Mutations in a nanobody designed against a Pseudomonas DUF2513 protein

The target was a DUF2513 domain-containing protein from Pseudomonas, possibly one domain of a larger chain. Its site combined helical surface with neighbouring loops. Structures were predicted, and every effect on binding came from a model's scoring of the interface rather than from experiment.

Target sequence: MYRDKAIAKQILLWMEANTPAFGSQEIVIREGALGANADLPVFSYHMEILVSGGYLTKVKSEVSGFYQLTWKGHDLIPTL

Starting nanobody: EVQLVESGGGLVQAGGSLRLSCVASGITIANDPMAWYRQPPGNERDWVATIIKDRAVYADSVKGRFTVSRDNAKNTLYLQMNSLEPEDTATYYCWDQNKGIWGQGTLVTVSS

Predicted starting complex, target first:
């Protein structure tokens, strides 16, 4: 899996514009940022490295699979 | 006065079918990503299906058996459940992604 900065930017931009305070469900992020034809392994890889890098966080809630931008994630957008 | 209300749960034999409804009041759901979740007894709430506009995505465990749909004129989200199995036993909840609102849930019990 190669890191693609354009995919990372698409994800972060979509989340900045669309994610409410309580976070967004992963499938909603995928559809909104990359569309219906997104490669699921490629999307999942970028979500994992954005989380491990501290740019996204998994939201604590009664359910799993929700994500939110971190302060670092907002700051990363203009560098991509 | 904003709420989501699920209905249609009940007791059903394995192999049977049920249709759940989630009626929204005080909000319009037509443009919102909507989802079904379920919570088996003593377990965490698990994702079942999500509908975005007119496209649906399903958890692997329910693919081919469950169908999510919505009727915007009735402000209602549906879950058609076919070929039910005992492991489908759970309280089923609807969720509005944009508004962050859960319904109160409807219990589905699948007996062998």
């Amino acid at each position: 899996m190669y890191r693609d900065k354009a995919i990372a930017k698409q994800i972060l931009l979509w989340m900045e514009a669309n994610t409410p305070a309580f976070g967004s469900q992963e499938i909603v992020i995928r559809e909104g940022a990359l569309g219906a034809n997104a490669d699921l392994p490629v999307f999942s890889y970028h979500m994992e490295i954005l989380v491990s890098g501290g740019y996204l966080t998994k939201v604590k809630s009664e359910v799993s699979g929700f994500y939110q931008l971190t302060w670092k994630g907002h700051d990363l957008i203009p560098t991509l | 006065e904003v709420q989501l209300v699920e209905s249609g749960g009940g007791l059903v034999q394995a192999g049977g079918s049920l249709r759940l409804s989630c009626v929204a009041s005080g909000i319009t759901i037509a443009n919102d990503p909507m989802a079904w979740y379920r919570q088996p007894p003593g377990n965490e709430r698990d994702w079942v299906a999500t509908i975005i506009k007119d496209r649906a995505v399903y958890a692997d465990s329910v693919k081919g058996r469950f169908t999510v749909s919505r009727d915007n004129a009735k402000n209602t989200l549906y879950l058609q459940m076919n070929s039910l199995e005992p492991e489908d036993t759970a309280t089923y909840y609807c969720w509005d992604q944009n508004k962050g609102i859960w319904g109160q849930g409807t219990l589905v019990t699948v007996s062998s």

Residues were numbered sequentially along each chain, not by an antibody scheme. In the starting model, the nanobody's CDR2 lay against the target's helical Ile27, Val28 and Glu31. CDR3 met the target loop from Phe22 to Gln25, and framework residues reached target Glu62, Val63 and Phe66.

The first mutant carried threonine in place of Ile52 in CDR2 and, in CDR3, leucine in place of Trp95, arginine in place of Gln97 and valine in place of Gly100. Ile52 had rested on target Val28 and Glu31, and Trp95 on target Phe22 and Phe66. Gln97 had hydrogen-bonded to the target backbone at Gly23 and Gln25 and contacted Ser24 and Val28, while Gly100 only grazed target Phe22. By the score, the mutant was far inferior to the starting design. No reliable complex was predicted, and the loss could not be assigned to any one mutation.

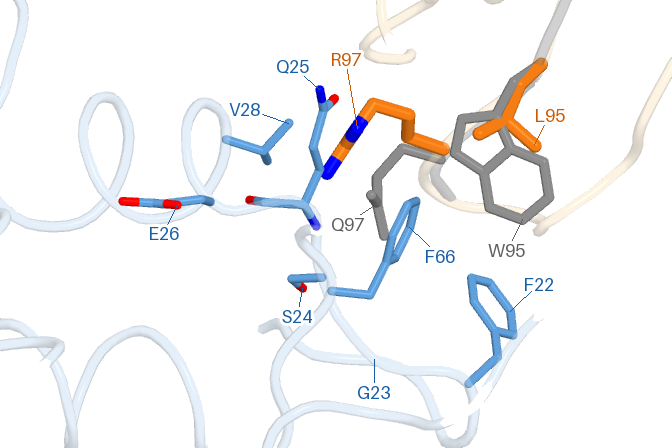
Arginine in place of Gln97 and leucine in place of Trp95, overlaid on the earlier pose near target Phe22, Gln25 and Phe66, with old side chains gray, new ones orange and target residues blue. The close-ups each come from a single predicted structure, whose polar contacts are dashed; some don't hold up in repeat predictions, and the text doesn't count them.

Phenylalanine in place of Ile52 was then tested alone, changing the residue that lay on target Val28 and Glu31. This mutant was also far inferior, with no dependable placement on the target. The rigid ring may have fitted poorly among the neighbours it had in this design.

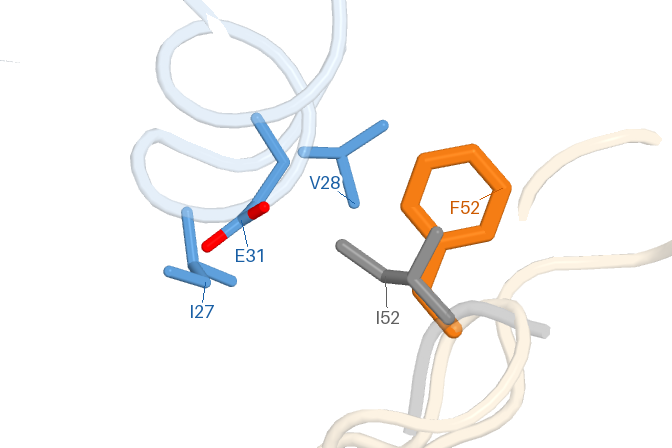
Phenylalanine in place of Ile52, near target Ile27, Val28 and Glu31.

Valine in place of Asn98 altered a CDR3 residue that only brushed target Pro20 and Phe22. The score was inferior, and the binding arrangement became uncertain. Such marginal contacts did not explain the loss.

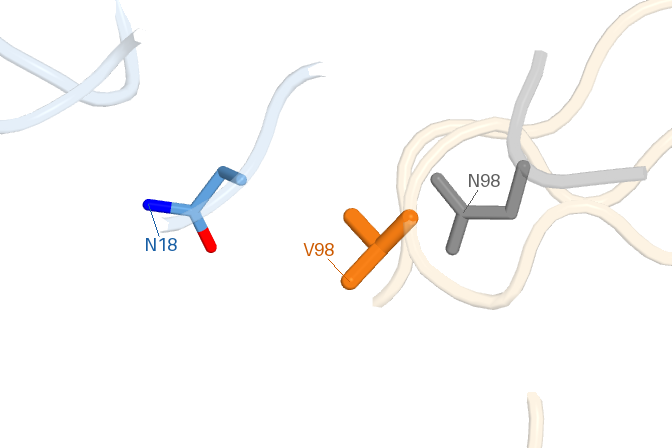
Valine in place of Asn98, with target Asn18.

Isoleucine in place of Lys99 removed a charge from the adjacent position, which grazed target Phe22. The mutant was comparable to the starting design and was not kept. Isoleucine made the same faint contact, suggesting that this side chain contributed little.

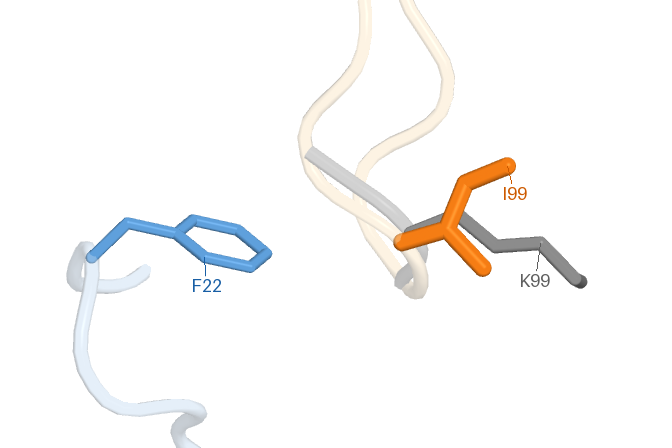
Isoleucine in place of Lys99, near target Phe22.

Phenylalanine in place of Trp95 reduced the ring that lay against target Phe22 and Phe66. The score was essentially unchanged, and the starting design remained the best design so far. The smaller ring kept both aromatic contacts, which probably explained the tolerance, although the nanobody's Gln97 lost its hydrogen bond to the target Gln25 backbone.

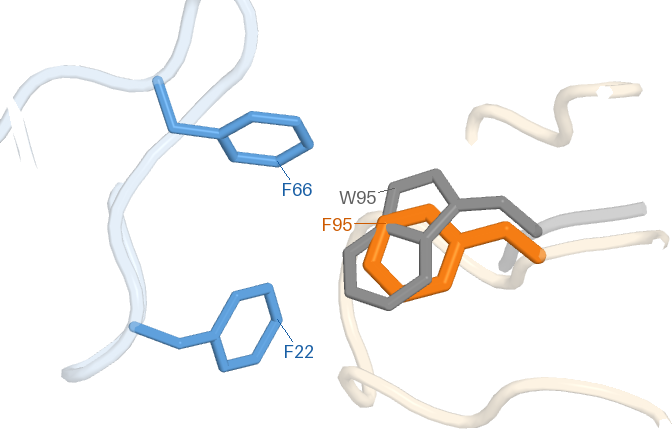
Phenylalanine in place of Trp95, with target Phe22 and Phe66.

Arginine in place of Pro33 changed a CDR1 residue that had packed against target Val28. Superior by the score, this mutant became the best design so far. Arg33 hydrogen-bonded to target Ser24 and the backbone of target Asn18, and its long reach and hydrogen-bond donors probably supplied an anchor that proline could not. Elsewhere, nanobody Trp47, Trp95 and Gln97 gained contacts with target Gln25, Val63 and Phe66, respectively. Nanobody Tyr37 left target Phe66, and Arg45 lost both its salt bridge to target Glu62 and its contact with Val63.

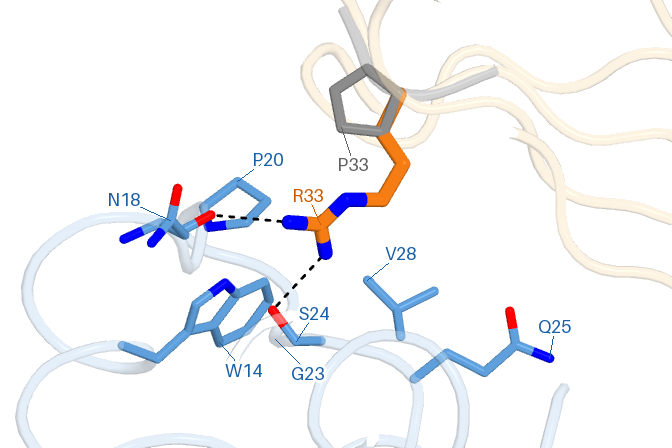
Arginine in place of Pro33, with the old nanobody overlaid on the new pose near target Trp14, Asn18, Ser24 and Val28.

Glutamate in place of Arg33 reversed the charge of the residue bonded to target Asn18 and Ser24. The result was far inferior to the best design so far, and no credible complex emerged. A carboxylate cannot donate hydrogen bonds as arginine does, and it would probably be unfavourable beside a backbone carbonyl.

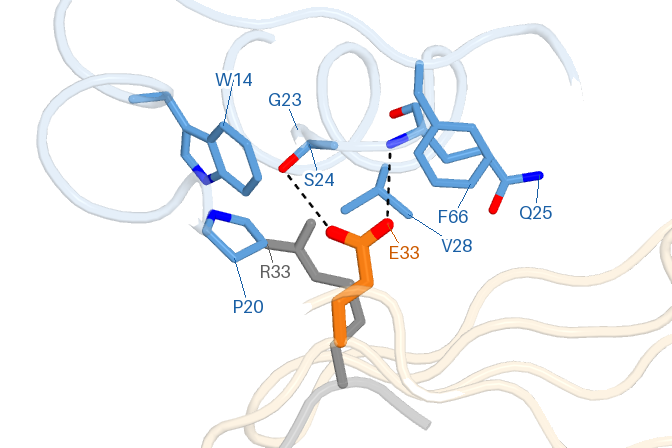
Glutamate in place of Arg33, near target Trp14, Ser24 and Val28.

Threonine in place of Val57 introduced a hydroxyl where CDR2 rested on target Ile27. This mutant scored as far inferior and could not be positioned with confidence. Because the two side chains are similar in shape, the likely cost was polarity at a hydrophobic contact.

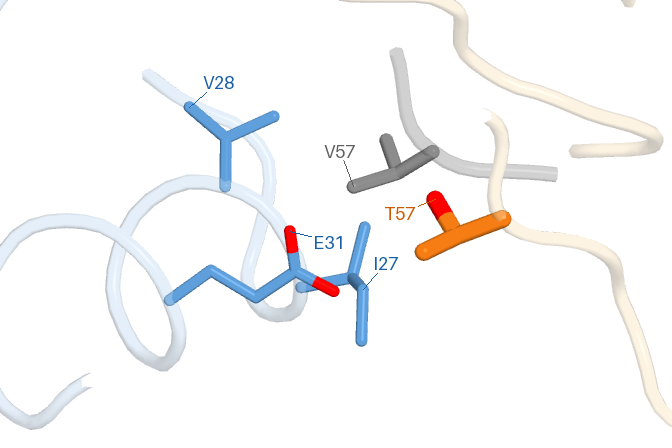
Threonine in place of Val57, near target Ile27, Val28 and Glu31.

Glutamate in place of Gln97 put an acid at a CDR3 position that now contacted target Phe66. It was inferior by the score, with no reliable pose. A negative charge may have been costly to bury near the aromatic ring, where a neutral amide had been tolerated.

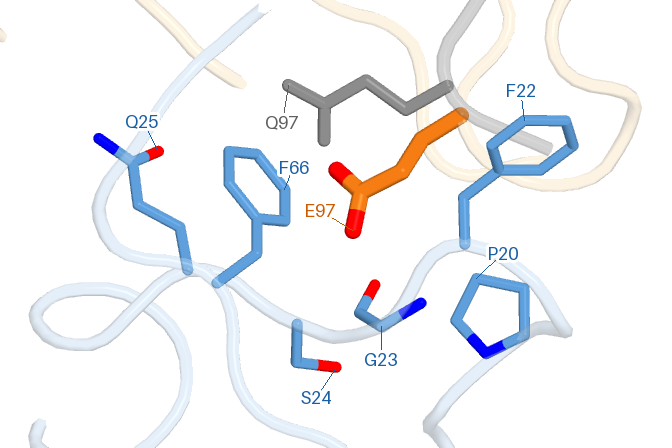
Glutamate in place of Gln97, near target Phe22, Gln25 and Phe66.

Asparagine in place of Ile52 made the side chain on target Val28 polar. The score was far inferior, and the model settled on no clear complex. An amide was probably a poor partner for the valine's methyl groups.

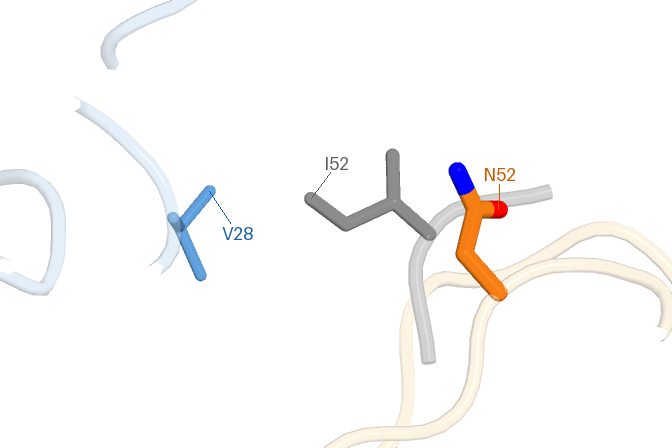
Asparagine in place of Ile52, beside target Val28.

Lysine in place of Arg55 kept the positive charge of the CDR2 residue that formed a salt bridge with target Glu31. The mutant proved far inferior and lacked a trustworthy pose. Charge alone was apparently insufficient, and arginine's length and forked tip may have been needed to engage the glutamate.

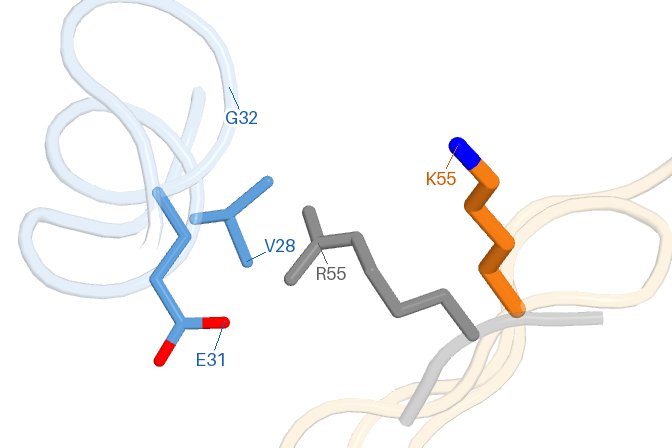
Lysine in place of Arg55, near target Val28, Glu31 and Gly32.

Serine in place of Thr50 removed a methyl group from the CDR2 residue that hydrogen-bonded to target Gln25. This too was far inferior, leaving the placement unresolved. Since serine retained a hydroxyl, the threonine's branched shape may have mattered more than its hydrogen bond.

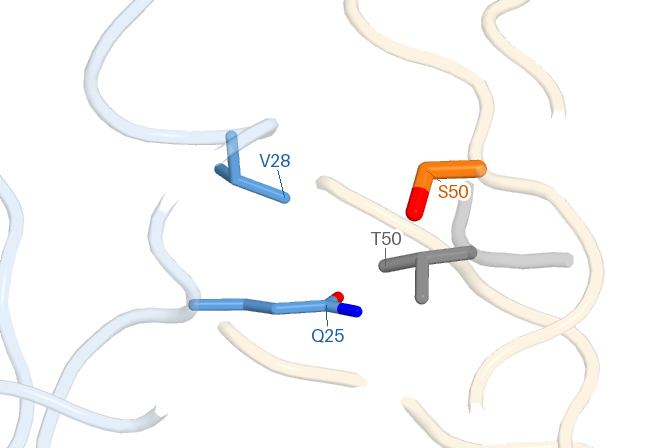
Serine in place of Thr50, near target Gln25 and Val28.

Another mutant combined arginine in place of Ile52, lysine in place of Arg55, tyrosine in place of Trp95 and aspartate in place of Asn98. The old residues had respectively contacted target Val28, paired with Glu31, packed against Phe22, Val63 and Phe66, and grazed Pro20. The combination was far inferior by the score and gave no dependable complex. Lys55 had been damaging alone and could have sufficed, so little could be concluded about the others.

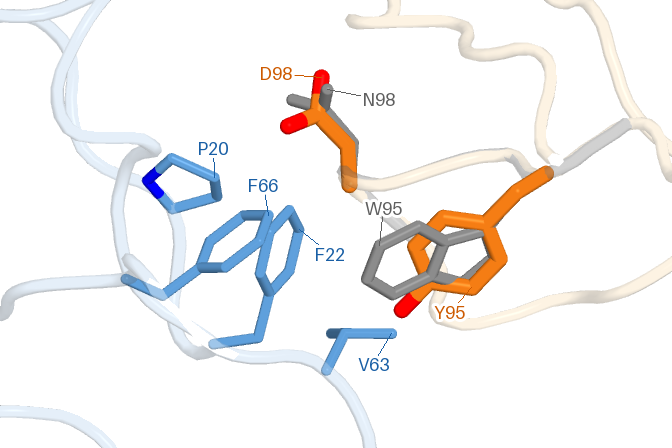
Tyrosine in place of Trp95 and aspartate in place of Asn98, overlaid on the earlier pose near target Pro20, Phe22, Val63 and Phe66.

The next mutant carried asparagine in place of Arg33, tryptophan in place of Thr50, leucine in place of Arg55 and aspartate in place of Asn98. Arg33 had bonded to target Asn18 and Ser24, Thr50 to Gln25 and Arg55 to Glu31, while Asn98 lay lightly on target Pro20. Its score was far inferior, and its pose uncertain. Replacing several polar anchors together was a plausible cause, but their effects were not separable.

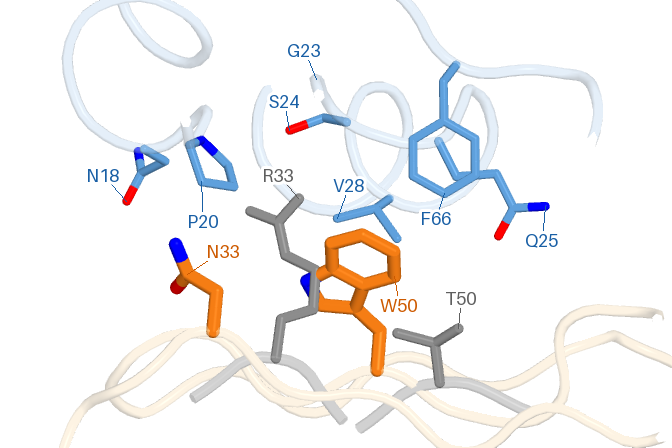
Asparagine in place of Arg33 and tryptophan in place of Thr50, near target Asn18, Ser24, Gln25 and Val28.

Phenylalanine in place of Trp95 was tested again, now alongside Arg33, where the tryptophan touched target Phe22, Val63 and Phe66. This mutant was far superior by the score and became the best design so far. Phe95 retained only the Phe22 contact, and nanobody Asn98 settled against target Pro20. The contacts did not readily explain so large a gain, though the smaller ring may have let CDR3 sit better. The same mutation had been neutral with Pro33, so its value depended on the background.

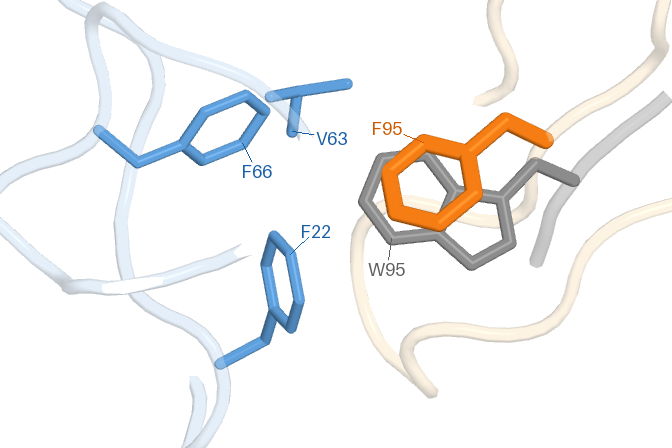
Phenylalanine in place of Trp95, with target Phe22, Val63 and Phe66.

Phenylalanine in place of Ile52 was also repeated in this design, where the isoleucine contacted target Val28. It was again far inferior, without a reliable pose. The changes at nanobody positions 33 and 95 had apparently not been enough to accommodate the ring.

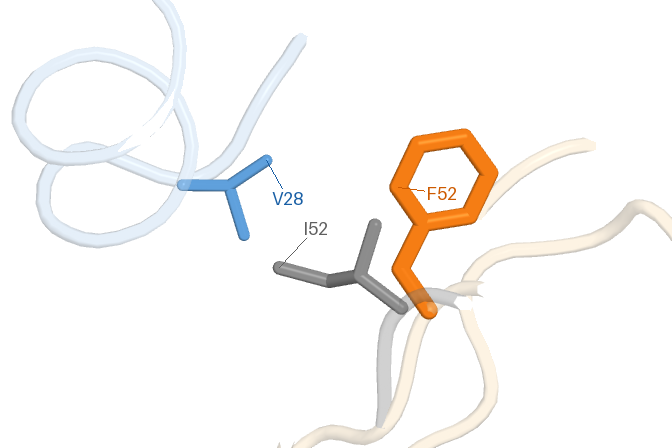
Phenylalanine in place of Ile52, overlaid on the earlier pose beside target Val28.

Valine in place of Asn98 now replaced a residue packed against target Pro20. The mutant was inferior to the best design so far. Val98 only skimmed target Pro20 and Phe22, although nanobody Arg45 regained contact with target Val63. As valine was unfavourable in both backgrounds, its branching may have suited the CDR3 loop conformation less well than asparagine.

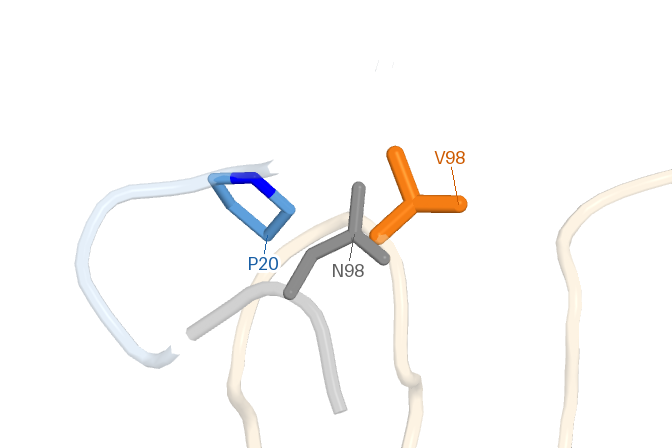
Valine in place of Asn98, beside target Pro20.

A further mutant combined valine in place of Thr50, phenylalanine in place of Ile52, glycine in place of Lys53 and phenylalanine in place of Gly100. Thr50 had bonded to target Gln25 and Ile52 had rested on Val28, whereas Lys53 had no stable contact and Gly100 grazed target Phe22. The score was superior, and all four mutations entered the best design so far. Val50 packed against target Val28, Phe52 against Val28 and Glu31, and Phe100 against Phe22, Ser61 and Val63, while Gly53 made no stable contact. Nanobody Arg55 added a hydrogen bond to the target Glu31 backbone, Val57 also reached Glu31, and Phe95 exchanged target Phe22 for Val63. Broader hydrophobic packing was a plausible reason, but no single mutation could be credited. Phe52, twice damaging alone, may have been accommodated by the changes at neighbouring positions 50 and 53.

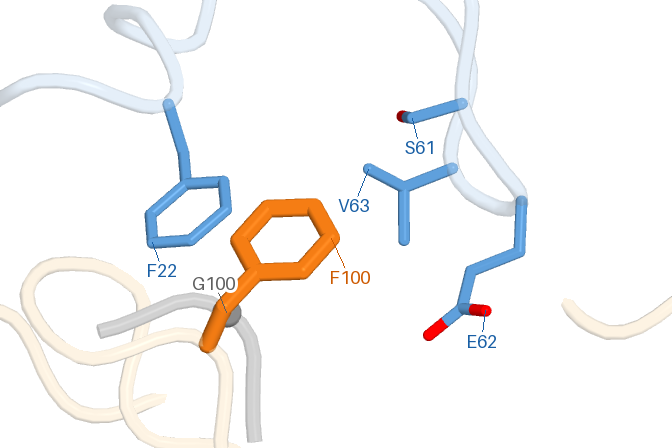
Phenylalanine in place of Gly100, with target Phe22, Ser61, Glu62 and Val63.

Phenylalanine in place of Val50 enlarged a side chain packed against target Val28. By the score it was far inferior, and no convincing complex formed in the model. Together with the serine result, this suggested a space suited to a small branched residue.

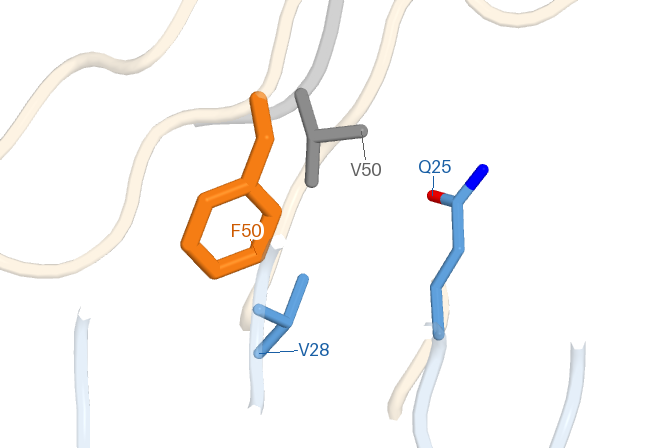
Phenylalanine in place of Val50, near target Gln25 and Val28.

The best design overall therefore carried Arg33, Val50, Phe52, Gly53, Phe95 and Phe100. It was far superior to the starting nanobody by the score, and its interface was predicted with confidence.

Final nanobody: EVQLVESGGGLVQAGGSLRLSCVASGITIANDRMAWYRQPPGNERDWVAVIFGDRAVYADSVKGRFTVSRDNAKNTLYLQMNSLEPEDTATYYCFDQNKFIWGQGTLVTVSS

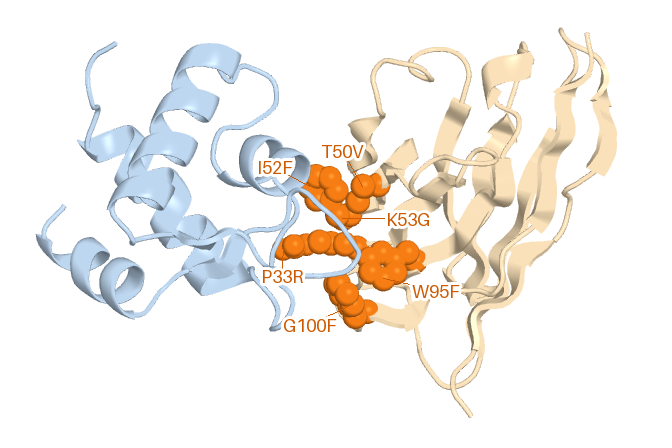
The final complex, with the target pale blue, the nanobody pale orange and side chains that differ from the start as orange spheres.

On the nanobody, the predictions favoured arginine at 33, bonding to target Asn18 and Ser24 and packing against Trp14 and Val28, and arginine at 55, pairing with target Glu31. The target's Ile27 and Val28 were best met by a small branched residue at 50, valine at 57 and a hydrophobic residue at 52, with phenylalanine there succeeding only alongside Val50, Gly53 and Phe100. The patch around target Phe22, Val63 and Phe66 suited phenylalanine at 95, neutral glutamine at 97 and, within that same combination, phenylalanine at 100. The predictions disfavoured acids at 33 and 97, lysine at 55, asparagine at 52, threonine at 57, valine at 98, and either serine or a large ring at 50.